# Reading side-chain substitutions in a minibinder for a nucleotidyltransferase family protein

The target was a nucleotidyltransferase family protein, or possibly one domain of it. Its binding site was a largely helical surface, edged by loops, that mixed hydrophobic and charged side chains. The starting binder had 66 residues and three helices.

Target sequence: MKKSPLILIKPMYIDLSSLNYAFQTKPLLIGGMAMEYYGLRKSGADIDFVLTSADYVSLAKKHPDHLKDLYGDLGVCVGLFELWRTIMLFGYDFLADRALEEETYRVISLEKLLFLKTLGISVPKYEQDVRLLVQKIGDIQYGKDKQFGANHFVR

Starting binder sequence: EDEDEDDEEILRILMAVFADILKKKKGEDFRYIIKGLKKYSGNFEYIKQVIDFLQDYFDDDDFDDR

This is the structural model for those sequences.
């Protein structure tokens, strides 16, 4: 049995003020910064968010020269921020289900982060990310010894 | 420790997480997700097993083409 801590969530400060935009809905943190939020590894420099379509449209209008289209996933790049309407065509409502709350942003759940990393597992570093996420999810579930023995992985 | 034991754990967790996520999805979303797994993940043996599991788990009752 591993002696890893049950969960290590460390609030991170991300300064959204540099975007000069007031979000209608908290942006959803994903990617490497979400991995770091859960204490799984250090992130690279990019800060990836998923936005609602409403916030994406508004922000994209403010930055018409900073738009990108990655196989249908529309994004706005402002400095280190990568602000996506979808990831692999999954939108905010699907991805933000059971997200953790921070003051100015939300953080994707471990399960949805695992979902995204698994879909991208052919990216060299994502196989390691999948392994880290699986271990973390397992540690949390086994660490909830007295509260709940929910075995809902497979029917 | 043992690579086979790690892969078995990965497989079990992946199957459970994907099944939970997909139980709310409609048939077109299911096919899209399976296609994505095959496209981006198809060379990993445990991902092939996850795909096979999900197709068996959902094929008969969750397939809705409406």
């Amino acid at each position: 049995m591993k002696k890893s801590p049950l969960i290590l969530i460390k609030p991170m400060y991300i300064d959204l003020s540099s975007l000069n935009y007031a979000f209608q809905t908290k942006p959803l943190l994903i990617g490497g910064m979400a991995m770091e939020y859960y204490g799984l590894r250090k992130s690279g420099a990019d800060i990836d968010f998923v936005l609602t379509s409403a916030d994406y449209v508004s922000l994209a209008k403010k930055h018409p020269d900073h738009l990108k289209d990655l196989y249908g996933d529309l994004g706005v790049c402002v400095g280190l921020f990568e602000l996506w309407r979808t990831i692999m065509l999954f939108g905010y409502d699907f991805l933000a289900d059971r997200a953790l709350e921070e003051e100015t942003y939300r953080v994707i759940s471990l399960e949805k982060l695992l979902f995204l990393k698994t879909l991208g597992i052919s990216v060299p570093k994502y196989e390691q990310d999948v392994r880290l996420l699986v271990q973390k999810i397992g540690d949390i579930q086994y660490g909830k010894d007295k509260q709940f023995g929910a075995n809902h992985f497979v029917r | 420790e043992d690579e086979d034991e790690d892969d078995e754990e990965i497989l079990r967790i992946l199957m459970a997480v994907f099944a939970d996520i997909l139980k709310k999805k409609k048939g077109e979303d299911f096919r899209y997700i399976i296609k994505g797994l095959k496209k981006y993940s198809g060379n990993f043996e445990y991902i092939k097993q996850v795909i096979d599991f999900l197709q068996d788990y959902f094929d008969d009752d969750d397939f809705d083409d409406r």

All structures and outcomes here were computed, and none was measured in an experiment. Each design was made from, and compared with, the best one so far, called the template. Residues numbered up to 66 belong to the binder, and those with higher numbers to the target.

## 1. D6N, F18V and I47Q

In the starting binder, Asp6 grazed the target's Arg131, Phe18 rested against Phe115 and Thr118, and Ile47 touched Ile121. Together, the substitutions were predicted to impair binding severely, and no reliable bound structure emerged. Shrinking one hydrophobic side chain and making another polar probably cost buried surface, though their shares could not be separated. The template was kept.

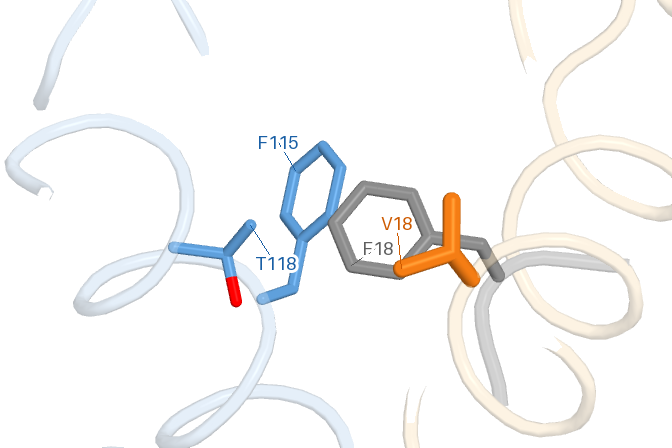
F18V beside the target's Phe115 and Thr118, with the old side chain in gray, the new one in orange and target residues in blue. Throughout, dashed lines are the polar contacts of just the one model drawn; a bond that most other predictions lack is treated as absent in the text.

## 2. I10M

Ile10, on the first helix, lay against the target's Arg131 and Val134. With methionine there, predicted affinity was essentially unchanged, and isoleucine stayed. Met10 reached the same partners, suggesting that a flexible hydrophobic chain of similar size could serve equally well.

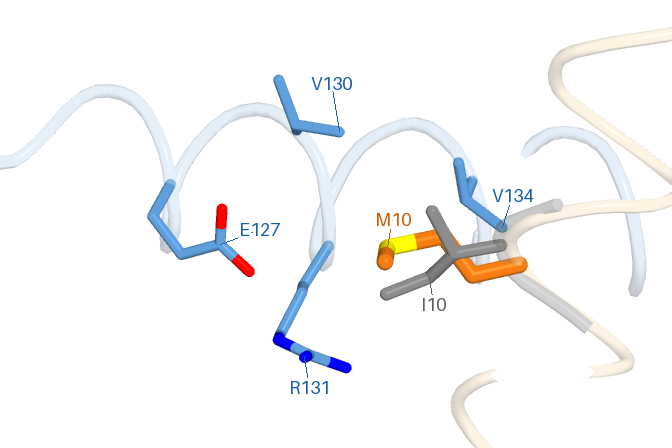
I10M with the target's Glu127, Val130, Arg131 and Val134.

## 3. G36Y, Y40L and S41L

On the second helix, Gly36 and Ser41 only brushed the target's Leu119 and Ile121, respectively. Tyr40 leaned on Leu119 and hydrogen-bonded to Ser122 through its backbone. This design was expected to reduce affinity and was dropped. Tyr36 reached Met88 and Leu119, but Leu41 found no lasting partner, and Leu40 kept only the Leu119 contact. Losing the Ser122 bonds may have outweighed the added packing.

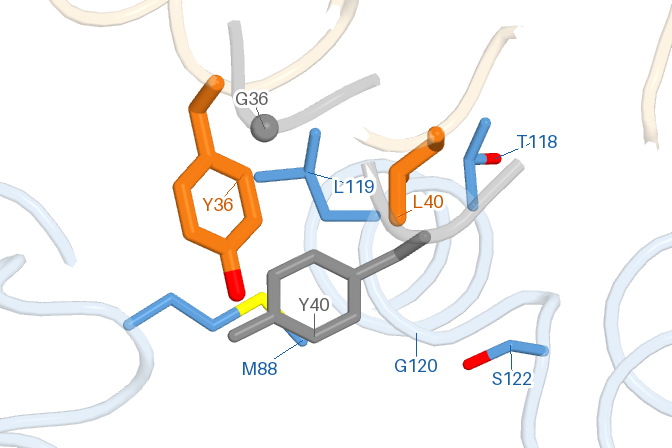
Y40L and G36Y near the target's Met88, Leu119 and Ser122.

## 4. E9Y, A16P and S41H

Glu9 skimmed the target's Val134 and Tyr142, Ala16 touched Phe153, and Ser41 had only its faint contact with Ile121. Predicted affinity rose, and this design became the template.

Tyr9 settled against Val134, while neither Pro16 nor His41 held a steady contact. Elsewhere, Ile13 gained Gly138, Phe18 gained Leu119 and Leu22 gained Phe115. Tyr32 lost its hydrogen bond to Met88 and its contact with Phe90, and Ile33 left Phe115. An aromatic ring plausibly suited Val134 better than a carboxylate did, but proline can bend a helix and may have contributed to the wider repacking.

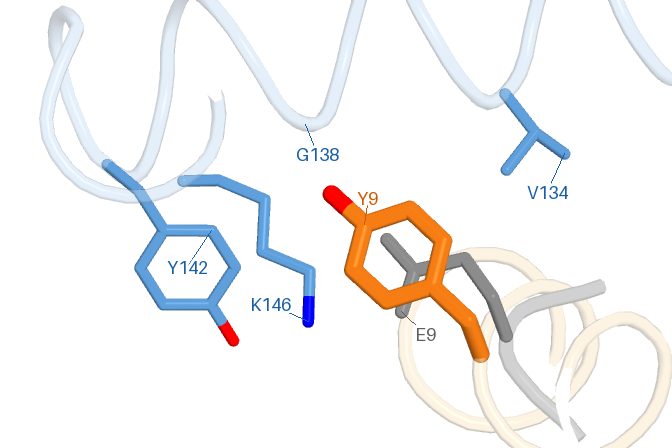
E9Y near the target's Val134, Gly138 and Tyr142.

## 5. V17W, F18L and F44E

Val17 sat against the target's Glu111 and Leu114, Phe18 against Phe115, Thr118 and Leu119, and the loop residue Phe44 against Glu127. Predicted affinity fell sharply, with no dependable placement of the binder, so the template stood. Tryptophan may have crowded a site that fitted valine, leucine lacked Phe18's ring, and Glu44 could have repelled Glu127.

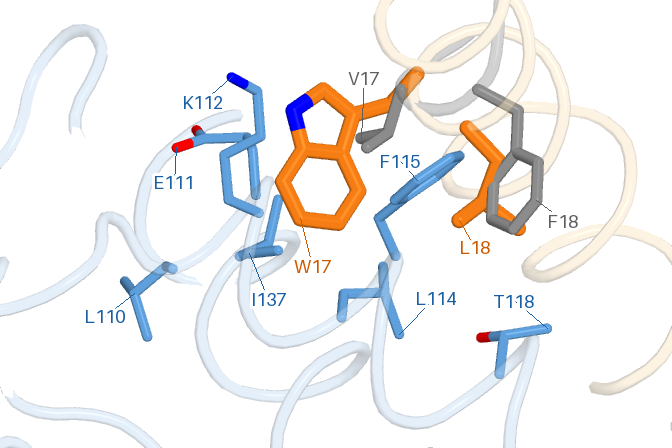
V17W and F18L, laid onto the template's pose, near the target's Glu111, Leu114, Phe115 and Thr118.

## 6. I33T and Y40W

Ile33 contacted the target's Phe90 and Leu119, and Tyr40 now touched Ile121. The pair was predicted to impair binding and was not kept. Thr33 met Phe115 instead, and Trp40 met Met88. His41 gained packing on Leu119 and hydrogen bonds to the backbone of Thr118 and Leu119, but the Phe18–Leu119, Phe30–Phe90 and Tyr46–Val130 contacts disappeared. A hydroxyl among hydrophobic residues may have been costly, as may the bulkier ring.

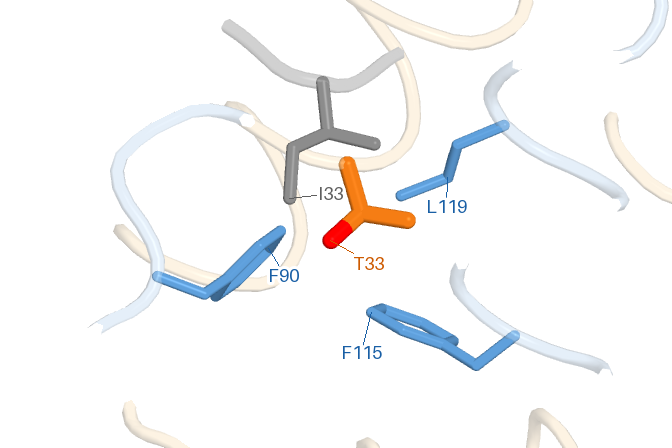
I33T with the target's Phe90, Phe115 and Leu119, the old binder laid onto the new pose.

## 7. F44Q, Y46R and V50A

Phe44 lay against the target's Glu127, while on the third helix Tyr46 touched Val130 and Val50 touched Thr118. A large loss of affinity was predicted, and the template remained. Without a trustworthy bound structure the cause was uncertain, but all three substitutions removed hydrophobic surface, and Arg46 may have brought positive charge near Arg131.

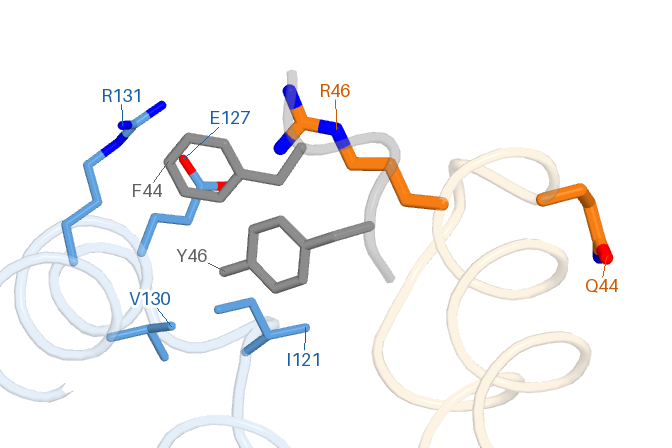
Y46R and F44Q, laid onto the template's pose, near the target's Ile121, Glu127, Val130 and Arg131.

## 8. I33V

This substitution trimmed one carbon from Ile33, which touched the target's Phe90 and Leu119. It was expected to enhance affinity and was carried into the template.

Val33 packed against Phe115, and Tyr32 recovered its hydrogen bond to the Met88 backbone along with packing on Met88 and Phe90. The same three contacts were lost elsewhere as in design 6, so those losses alone could not explain that result. The smaller side chain perhaps let Tyr32 seat better, while avoiding the polarity of the similarly shaped threonine.

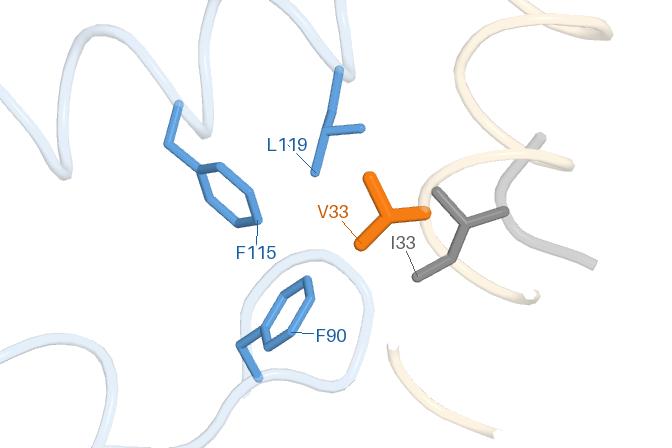
I33V with the target's Phe90, Phe115 and Leu119, the old binder laid onto the new pose.

## 9. I10F, Y32R and Y40F

Ile10 contacted the target's Arg131 and Val134. Tyr32 covered Met88, Leu89 and Phe90 and hydrogen-bonded to the Met88 backbone, while Tyr40 only skirted Leu119, Ile121 and Ser122. Predicted affinity fell steeply, and the design was discarded. Phe10 kept both partners, but Arg32 merely grazed Met88, Phe40 brushed Ile121, and Tyr46 lost a hydrogen bond to Glu127. The likeliest cost was putting a charged chain in place of a ring on a hydrophobic loop.

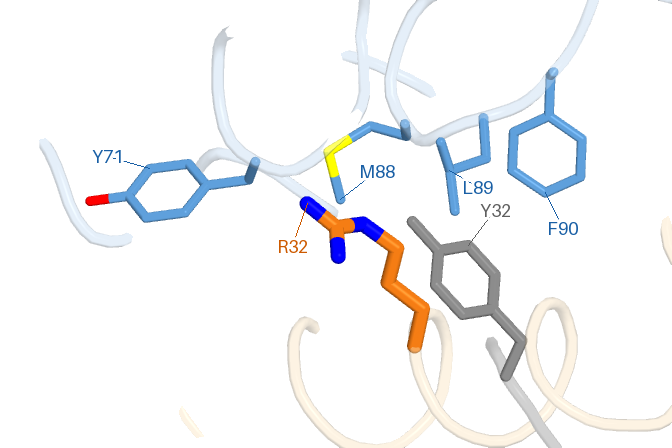
Y32R near the target's Met88, Leu89 and Phe90.

## 10. F18T

Phe18 rested on the target's Phe115 and Thr118. Threonine alone was predicted to impair binding drastically, leaving no credible bound arrangement, and phenylalanine stayed. This isolated a position also changed in designs 1 and 5. All three replacements were smaller and nonaromatic, suggesting that this patch needed a broad ring.

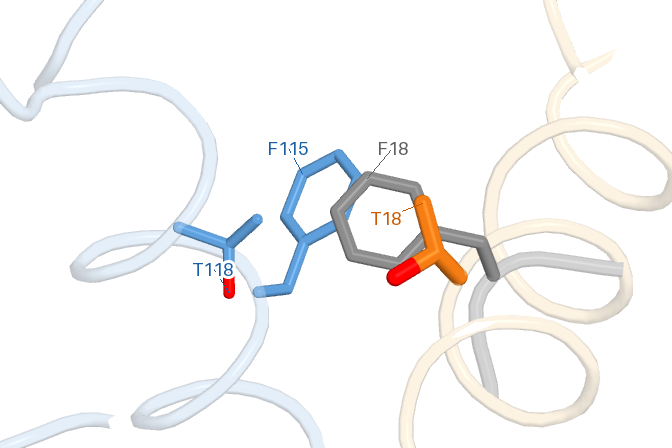
F18T beside the target's Phe115 and Thr118.

## 11. I10W and I13Y

Both isoleucines touched the target's Val134, with Ile10 also reaching Arg131 and Ile13 reaching Ile137. Affinity was expected to drop greatly, and the binder could not be placed with confidence. Two large rings, about a helical turn apart, probably overfilled the space against the target's helix. The template was retained.

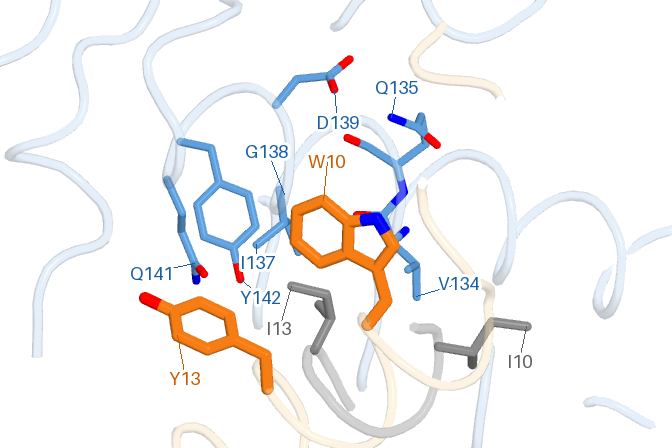
I13Y and I10W, laid onto the template's pose, near the target's Val134, Ile137 and Gly138.

## 12. Y32M

Tyr32 spanned the target's Met88, Leu89 and Phe90 and hydrogen-bonded to the Met88 backbone. Methionine was expected to reduce affinity, so tyrosine was kept. Met32 still touched Leu89 and Phe90 but lost both interactions with Met88. Hydrophobicity apparently did only part of the job, with tyrosine's shape and hydrogen bond supplying the rest.

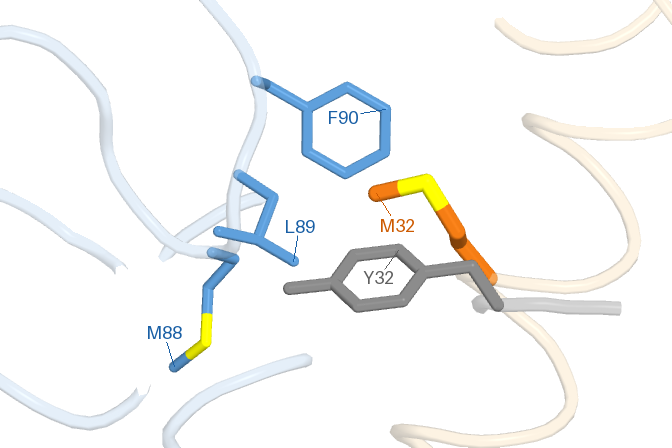
Y32M with the target's Met88, Leu89 and Phe90.

## 13. D2N and I10D

Asp2 had no regular partner, whereas Ile10 lay against the target's Arg131 and Val134. Predicted affinity fell a long way, no convincing complex formed, and the template was unchanged. Position 10 was the likelier cause. Although aspartate can pair with arginine, it would have placed a charge against Val134 and removed the nonpolar surface that isoleucine and methionine both offered.

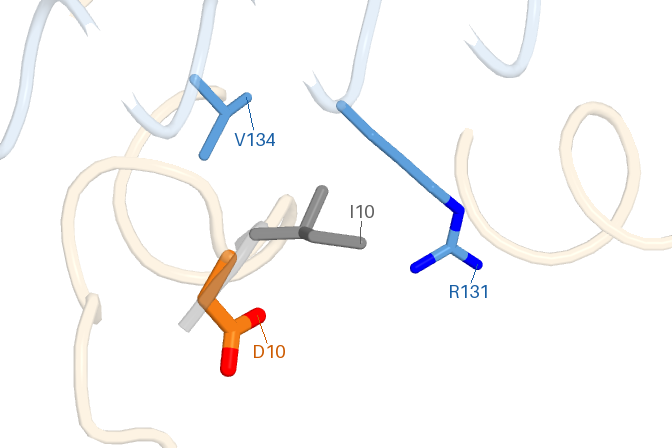
I10D, laid onto the template's pose, beside the target's Arg131 and Val134.

## 14. K25L and F44H

Both residues sat in binder loops, Lys25 against the target's Phe94 and Phe44 against Ile121 and Glu127. The pair was predicted to improve binding, and this design became the template.

Leu25 contacted both Phe90 and Phe94, while His44 kept Ile121 and hydrogen-bonded to Glu127. Val33 gained Phe90, and His41 gained packing and a hydrogen bond with Leu119, although Tyr46 lost Ile121 and its bond to Glu127. Leucine plausibly suited the aromatic patch, and histidine offered both a ring and a hydrogen-bond donor, unlike the earlier glutamate and glutamine. Neither substitution was tested alone.

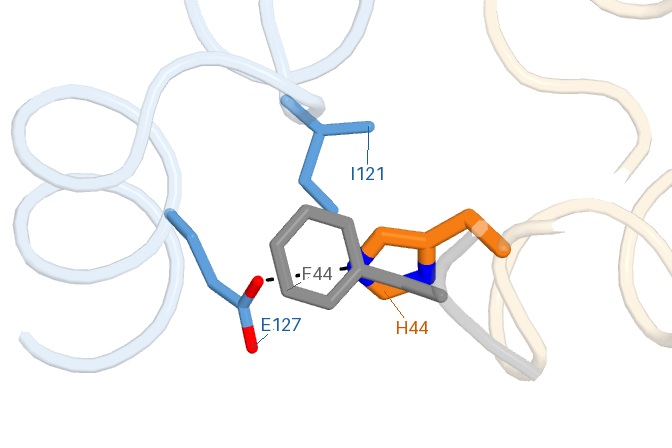
F44H with the target's Ile121 and Glu127.

## 15. I13A, K24Q and K38D

Ile13 touched the target's Val134 and Ile137, Lys24 sat near the similarly charged Arg98, and Lys38 had no steady partner. These substitutions were expected to reduce affinity heavily and were not adopted. No reliable pose was found. Alanine probably left a gap beside the two hydrophobic residues, masking any benefit from relieving the repulsion with Arg98.

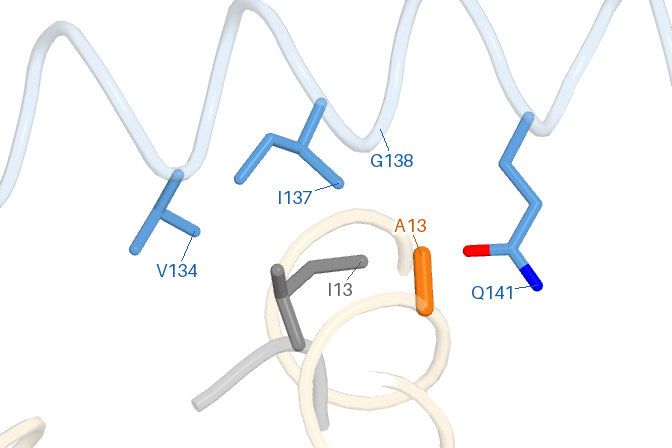
I13A near the target's Val134, Ile137, Gly138 and Gln141.

## 16. I13V, K35D and G36H

Ile13 contacted the target's Val134 and Ile137, while Lys35 and Gly36 made no persistent contacts. Predicted affinity held about level, and the template stayed. Val13 kept both partners, and Asp35 found none. His36 touched Met88 and Leu119 and hydrogen-bonded to the Leu119 backbone, and Tyr9 gained Gly138. The extra contacts brought no net gain, perhaps because they offset a small cost from valine.

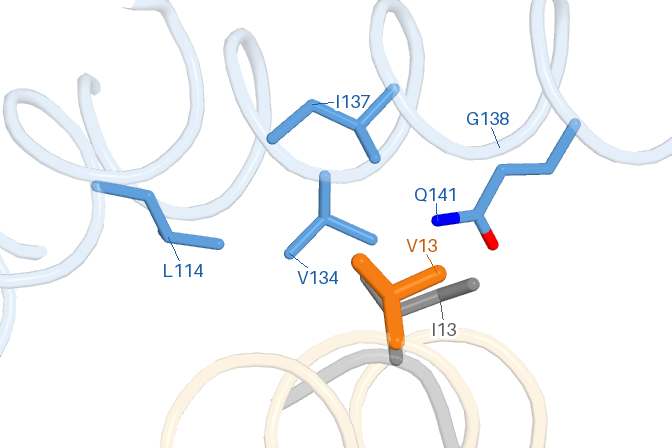
I13V near the target's Leu114, Val134 and Ile137.

## 17. D6E, R12N and I13V

Asp6 and Arg12 lacked steady partners, and Ile13 lay against the target's Val134 and Ile137. The combination was predicted to impair binding and was set aside. Yet Glu6 formed a salt bridge with Arg131, Asn12 grazed Tyr142 and Phe148, and Val13 kept its contacts. Tyr9 also gained Gln135, and Leu14 gained Val134. The contacts did not explain the decline.

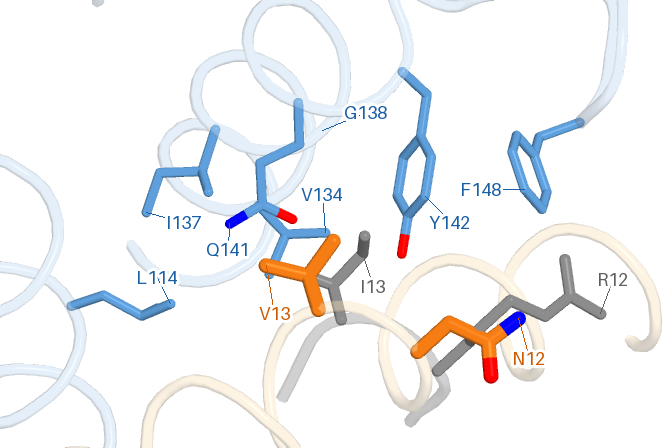
I13V and R12N near the target's Val134, Ile137, Tyr142 and Phe148.

## What the target wanted from a binder

The best overall was design 14, carrying E9Y, A16P, K25L, I33V, S41H and F44H. Its interface was modelled with confidence, and its predicted binding was far better than the starting binder's.

Final binder sequence: EDEDEDDEYILRILMPVFADILKKLKGEDFRYVIKGLKKYHGNHEYIKQVIDFLQDYFDDDDFDDR

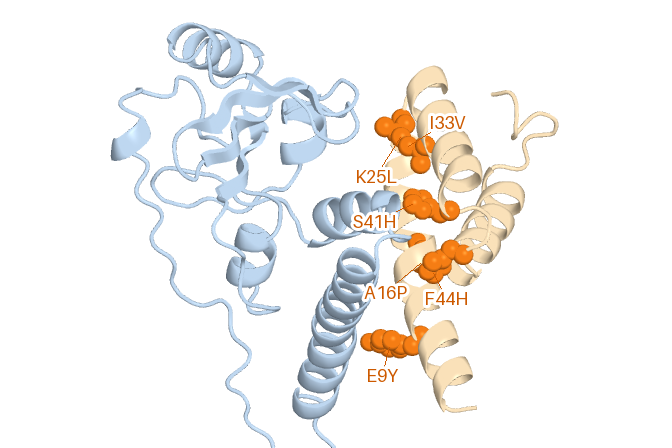
The final complex, with the target in pale blue, the binder in pale orange and side chains that differ from the start as orange spheres.

The predictions favored a hydrophobic face on the binder's first helix. Phe18, against the target's Phe115, Thr118 and Leu119, had the clearest support. Positions 10 and 13 suited medium-sized nonpolar side chains around Val134, with Tyr9 alongside. Leu14, Val17 and Ile21 completed that face, and Asp20 paired with Arg98.

Around the target's Met88, Leu89 and Phe90, the predictions favored tyrosine at 32, for packing and a hydrogen bond, and the compact valine at 33. Leu25 extended the hydrophobic cover to Phe94. Near Leu119, Ile121, Ser122 and Glu127, histidines at 41 and 44 combined packing with hydrogen bonds, although these two and Leu25 arrived only alongside other substitutions.

The predictions argued against shrinking Phe18 or replacing Tyr32. With less certainty, since the substitutions came in groups, they also disfavored bulky rings at 10, 13 and 17, charge at 10, alanine at 13, and stripping hydrophobic surface from 44, 46 and 50. Added contacts at the rim did not reliably raise predicted affinity.